# Shaping a minibinder against an Okeania Hpt domain

The target was an Hpt domain-containing protein from Okeania, possibly just one domain of it. The site was mostly helical, a patch of leucines, isoleucines and valines bordered by acidic and polar residues.

The target sequence: MIVEVIENIRQEVQIEGEADLVTDLIDLFIEDTPQQLLAIKEAIDNSATKTLKKSAHSLRGSSGNLGVVRLAEISAILEQKAKAGTITKAEAETLFTQLENEFIIAKSVLEELQV

The starting minibinder, 67 residues long: HDPKLFLELIDKAKKIKRENPGASDDEKIEKVVKAFYDFLKENGIDDPSEIRMKQKLLPRLERLVVA

Structure prediction before any mutation:
């Protein structure tokens, strides 16, 4: 769960008098994820299966870093199906819509955790 | 893929601090930096976006080990 992971990271890395590292990690994620989503969408639109696998792998990794589990799970499905060559364009578009929705939710939660 | 990889890096840094009480600050920092890049290699972390996010952590790990 996002809240539990973020608060655990904050607690474990806190140094008195130091800036909140968690705010920087959240900013980077919110900044990078739209570009990763765009890369996934373009790969789907172009039927670029190899690029789709790579782009989904990136989002899976960055989502996993902050405990954004739903994004990581959907990205993993997309990555696996692209690797296996078993994904249709319609299926990929459905998963992409889910990624967009889950990012909106995750962004709201992460922004509330920034100090 | 484990959502705890960030916390594992933090735990490694704390272990280095705990296990090297007589080491100089520079020696502890060198161990943390080595452990960080070894961790990336051991876990097959080669994606630039994932590496960039983890690299944000490294300066904080360096300060934790000497704090």
């Amino acid at each position: 769960m996002i809240v539990e992971v973020i608060e655990n990271i904050r607690q474990e890395v806190q140094i008195e008098g130091e800036a909140d590292l968690v705010t920087d990690l959240i900013d980077l994620f919110i900044e990078d994820t739209p570009q990763q989503l765009l890369a996934i969408k373009e790969a789907i639109d172009n039927s670029a299966t190899k690029t789709l696998k790579k782009s989904a792998h990136s989002l899976r990794g960055s989502s996993g870093n902050l405990g954004v589990v739903r994004l990581a799970e959907i990205s993993a499905i997309l990555e696996q199906k692209a690797k296996a060559g078993t994904i249709t364009k319609a299926e990929a578009e459905t998963l992409f819509t889910q990624l967009e929705n889950e990012f909106i939710i995750a962004k709201s939660v992460l922004e509330e955790l920034q100090v | 893929h484990d959502p705890k990889l960030f916390l594992e890096l933090i735990d490694k840094a704390k272990k280095i601090k705990r296990e090297n009480p007589g080491a100089s600050d520079d020696e502890k920092i060198e161990k943390v930096v080595k452990a960080f890049y070894d961790f990336l290699k051991e876990n097959g972390i080669d994606d630039p976006s994932e590496i960039r996010m983890k690299q944000k952590l490294l300066p904080r790990l360096e300060r934790l080990v000497v704090a």

Every structure and binding outcome here was computed, not measured. Each trial changed the working design, the best one up to that point.

## The hydrophobic patch and its borders

Trial 1 changed the binder's F to W at position 6 and R to W at 52. F6 had rested on target I9, L25 and N65, while R52 touched target L28 and formed a salt bridge with D32. Given these changes, the variant was expected to fall short of the working design. It could not be placed reliably, perhaps because of the added bulk or lost charge.

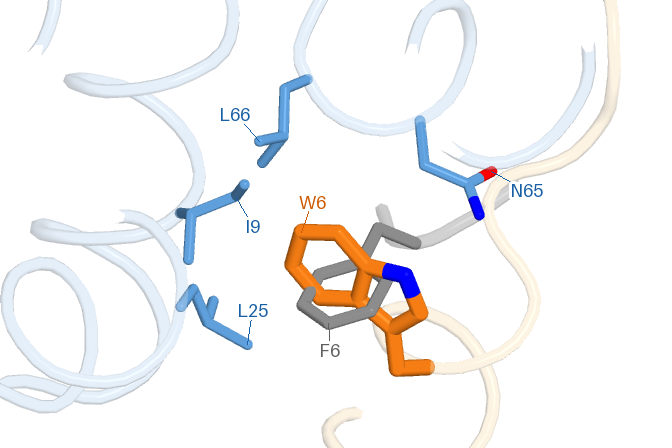
F to W at position 6 near target I9, L25 and N65, with the old side chain gray, the new one orange and target residues blue. In every panel, a dashed line is a polar contact in that particular model; the description keeps to bonds found in a majority of the models.

Trial 2 changed K to R at position 14 and R to A at 60. K14 had held target E12 by a salt bridge and a backbone hydrogen bond. Binder R60 had hydrogen-bonded to the backbone of target V13 and A19 and lain against I15 and L21. The pair likely made a looser binder. No dependable pose emerged, possibly because alanine cannot supply those hydrogen bonds.

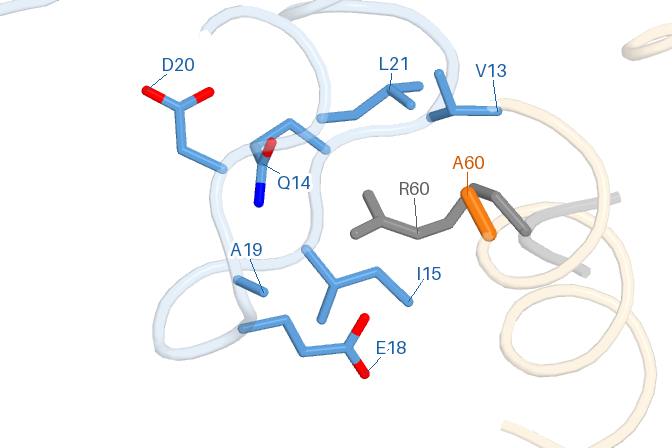
R to A at position 60, near target V13, I15, A19 and L21.

Trial 3 changed M to S at position 53, which had nestled among target L28, F29, N65 and L66. This was predicted to disfavor binding. The pose became uncertain, and small, polar serine probably left this largely greasy spot unfilled.

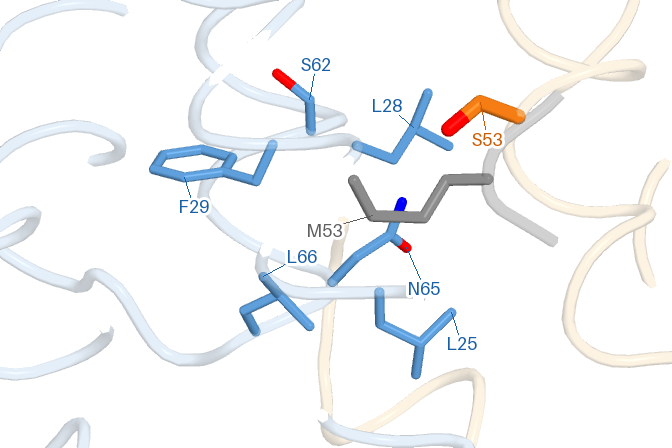
M to S at position 53, overlaid on the earlier pose, near target L28, F29 and L66.

Trial 4 changed R to K at position 52, beside target L28 and D32, and K to L at 56, which had lain on target L25 and L28. Predicted affinity improved, and both changes were carried forward. The contacts stayed the same, but leucine plausibly suited the target's leucines better than a charged side chain did.

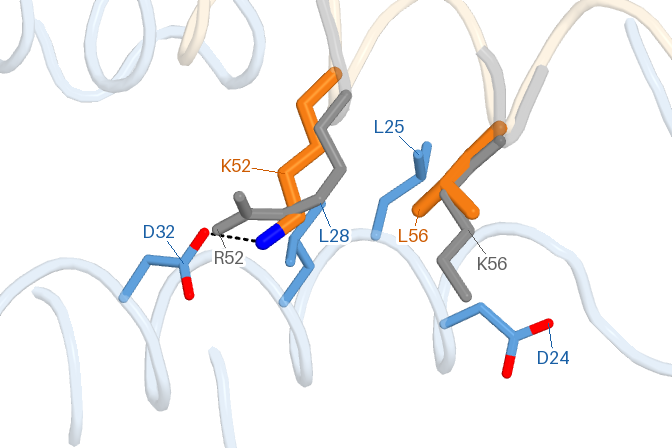
R to K at position 52 and K to L at 56, near target L25, L28 and D32.

## Along the binder's third helix

Trial 5 changed E to L at position 50, L to F at 57 and L to E at 64. E50 had touched target G61, L57 had grazed target V13 and L21, and L64 had covered target V13 and I15. The computed outcome was a large loss. No reliable pose remained; crowding at 57 or a charge against hydrophobic residues could have contributed.

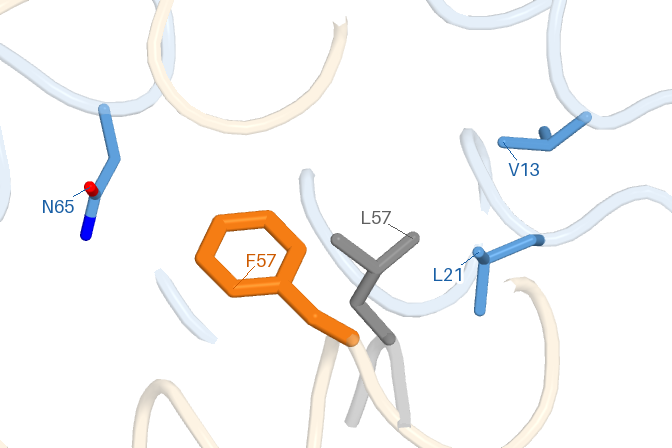
L to F at position 57, overlaid on the earlier pose, near target V13, L21 and N65.

Trial 6 changed M to L at position 53, on the target's hydrophobic patch, and R to K at 60, the partner of the target's V13 and A19 backbone. The variant was expected to bind less well than the working design. Its placement was uncertain, perhaps because lysine keeps arginine's charge but lacks its spread of hydrogen-bond donors.

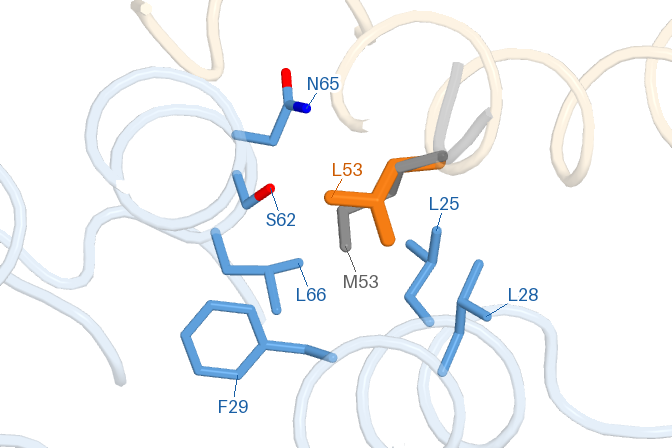
M to L at position 53, near target L25, L28 and F29.

Trial 7 changed K to M at position 54, L to F at 56 and R to I at 60. These had engaged, respectively, the target's N65, its L25 and L28, and its backbone. The result was likely a looser binder. M54 only brushed target N65, F56 kept just L28, and I60 lay on L21 and D24. Lost hydrogen bonds, including binder D47's to target S58, may explain the decline.

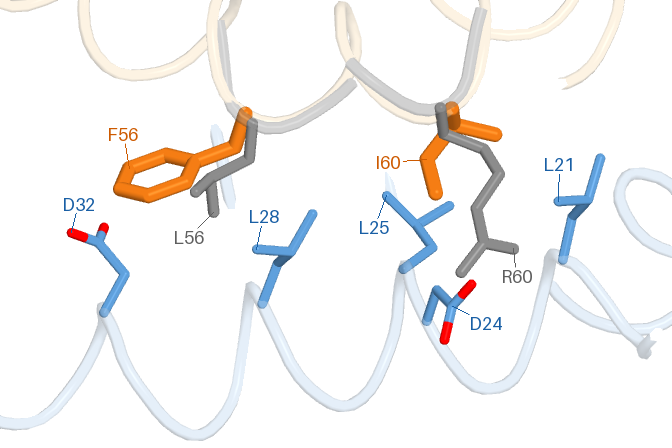
R to I at position 60 and L to F at 56 near target L21, D24 and L28, with the old binder overlaid on the new pose.

## The binder's first two helices

Trial 8 changed I to V at position 29, which had no lasting target contact. The modelled influence on binding was about neutral, and the working design stayed. Valine did not engage the target either, though binder D11 now sat near the like-charged target E12.

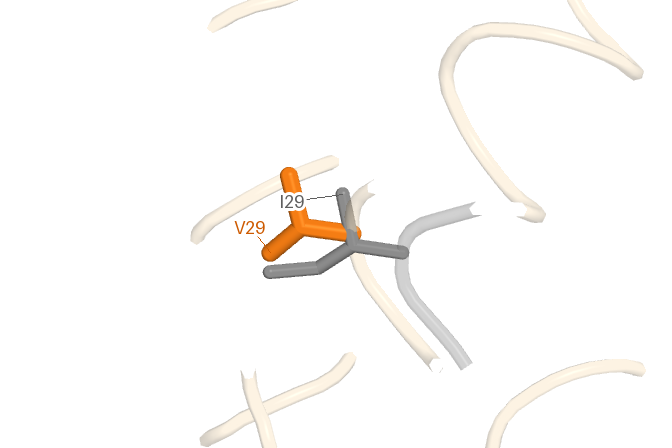
I to V at position 29, with no target residue close enough to draw.

Trial 9 changed I to W at position 10, K to N at 14 and D to S at 46. I10 had rested on target E12 and V13, K14 had paired with E12, and D46 had no steady partner. Predicted affinity was compromised. W10 reached the target's E12 backbone, V13, Q14 and I15, but N14 made no steady contact, and binder R60 let go of V13 and I15. Those losses may have outweighed the gains.

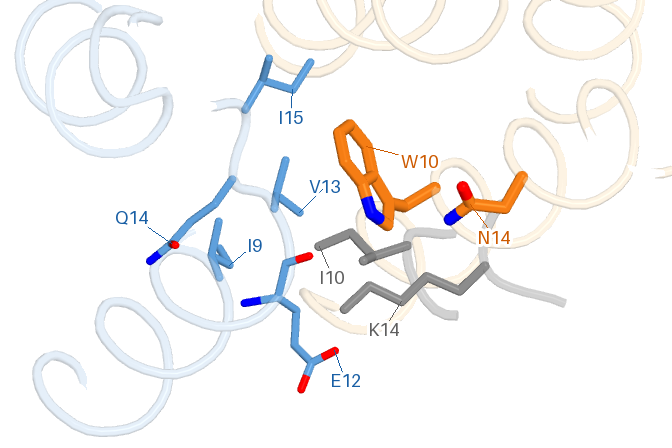
I to W at position 10 and K to N at 14, near target E12, V13 and I15.

Trial 10 changed H to Y at position 1, I to T at 10 and L to W at 64. H1 had touched the target's R60, while I10 and L64 flanked target V13. The computed outcome was a loss. Y1 found target G64 and G67, T10 merely skimmed E12 and V13, and W64 kept only I15. Binder K14 and R60 each lost a hydrogen bond to the target backbone, which probably mattered despite a new salt bridge to target D24.

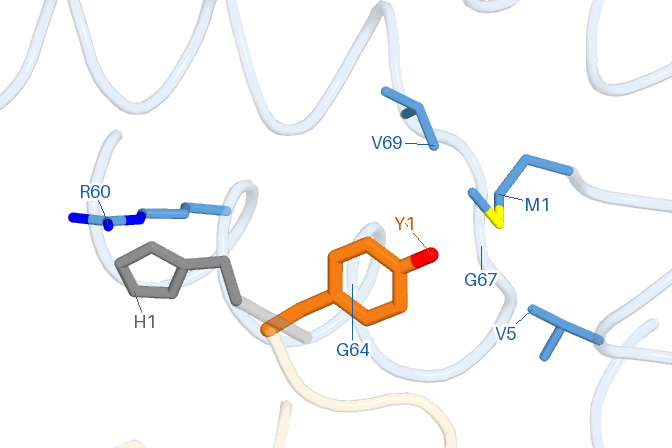
H to Y at position 1, near target R60, G64 and G67.

Trial 11 changed only I to Y at position 10, against target E12 and V13. The variant was expected to fall far short of the working design, and no trustworthy pose was found. Isoleucine's shape seemed to suit this spot, though size alone was no explanation, since the larger tryptophan had kept a pose.

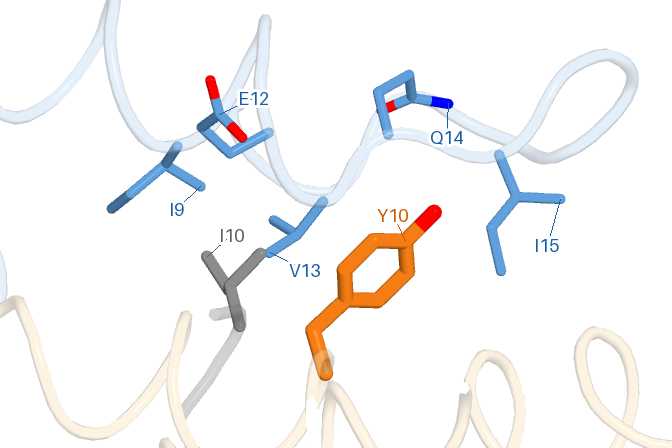
I to Y at position 10, near target I9, E12 and V13.

## Around target N65 and L21

Trial 12 changed K to W at position 54, which had hydrogen-bonded to target N65. This likely made a tighter binder, and it became the working design. W54 lay against N65, while binder L56 gained target D24 and binder M53 left target L28. A broad ring may have covered N65 better than a flexible chain could.

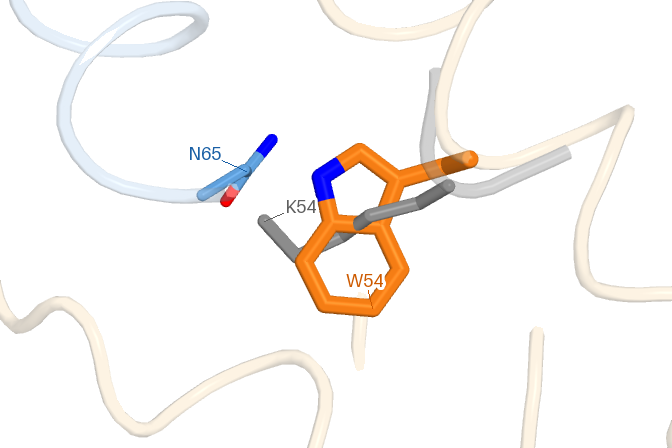
K to W at position 54, beside target N65.

Trial 13 changed L to D at position 57, which had only lightly touched target V13 and L21. This was predicted to disfavor binding strongly. The binder had no settled placement, plausibly because burying a charge is costly even where contact is slight.

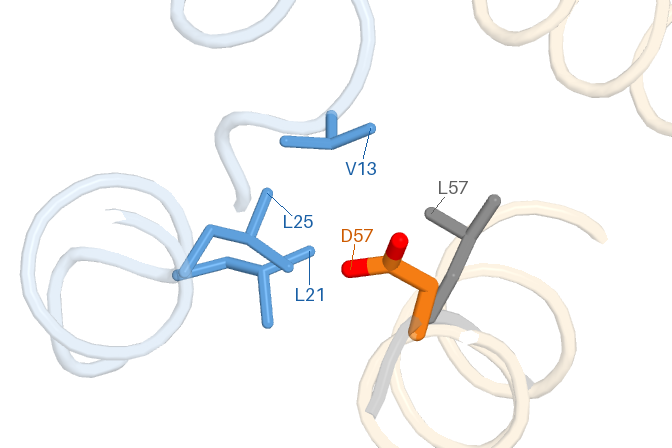
L to D at position 57, overlaid on the earlier pose, near target V13, L21 and L25.

Trial 14 changed H to S at position 1, by then against target G61, and M to L at 53, then touching target F29, N65 and L66. Computed affinity improved, and both were kept. The S1 backbone and binder E50 each hydrogen-bonded to target N65, while L53 settled on target L25, L28 and S62. Either change could have helped, and the result cast suspicion on the lysine in trial 6.

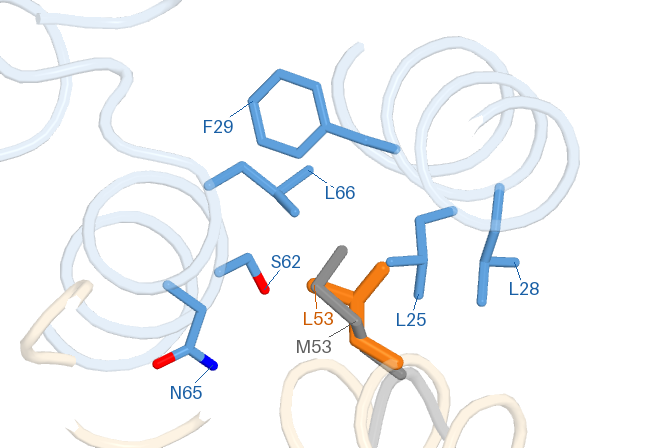
M to L at position 53, near target L25, L28 and S62.

## The rims of the site

Trial 15 changed S to A at position 49, which had hydrogen-bonded to target Q36, and K to R at 52, beside target L28 and D32. The predicted outcome was a wash, and neither was kept. A49 grazed target Q36, S58 and S62, and R52 preserved the salt bridge, suggesting that the bond to Q36 was dispensable.

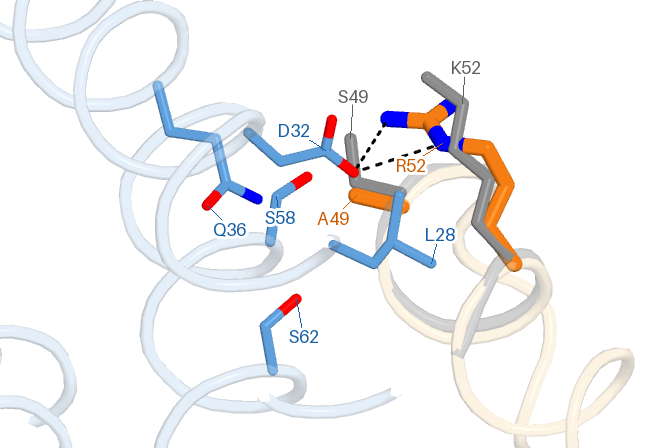
S to A at position 49 and K to R at 52, near target L28, D32 and Q36.

Trial 16 changed E to N at position 50, R to L at 60 and L to I at 64. E50 had engaged target G61 and N65, binder R60 the target backbone and E18, and L64 target V13 and I15. The variant was expected to fall far below the working design. It lacked a credible pose, and losing the arginine was again a plausible cause.

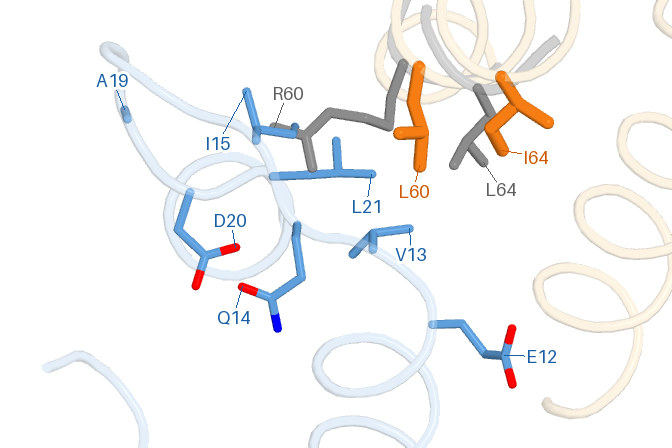
R to L at position 60 and L to I at 64, near target V13, I15 and A19.

Trial 17 changed F to M at position 6, F to Y at 36 and S to Y at 49. F6 had touched target I9, L25 and N65, F36 had no steady partner, and S49 had bonded to target Q36. Together these likely made a tighter binder, and all were kept. M6 retained only target I9, Y36 stayed off the interface, and S1 lost its hydrogen bond. Y49 lay across target D32 and Q36, perhaps adding useful surface, though it was never tested alone.

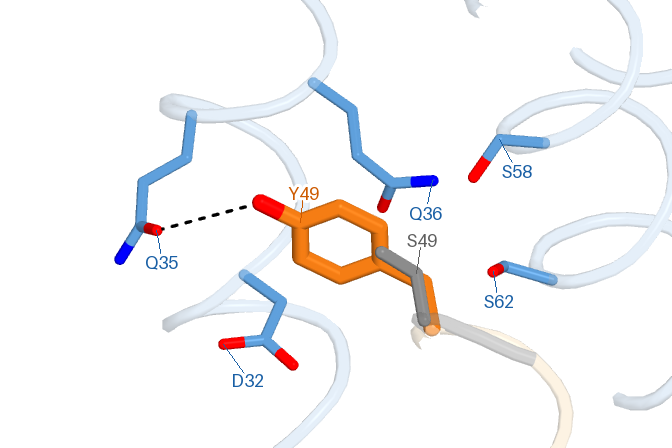
S to Y at position 49, near target D32, Q35 and Q36.

## The whole interface

The design from trial 17 was the overall best, predicted to bind far better than the start. It carried S1, M6, Y36, Y49, K52, L53, W54 and L56.

Its sequence: SDPKLMLELIDKAKKIKRENPGASDDEKIEKVVKAYYDFLKENGIDDPYEIKLWQLLLPRLERLVVA

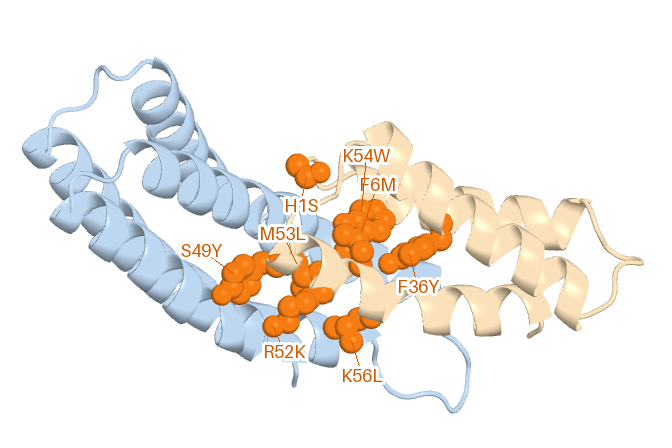
The final complex, with the target pale blue, the binder pale orange and side chains that differ from the start as orange spheres.

So what did this target want? At the center, the predictions favored leucines at binder positions 53 and 56 over target L25 and L28, another leucine at 57, and tryptophan at 54 against target N65. Near target V13 and I15, they favored keeping binder I10 and L64.

Around that core, they favored positive side chains: K14 for target E12, lysine or arginine at 52 for target D32, and arginine at 60 for the target backbone. Every variant lacking that arginine fared worse, though each carried other changes too. The rim had room for tyrosine at 49. The predictions argued against serine at 53, aspartate at 57 and tyrosine at 10, each unfavorable on its own.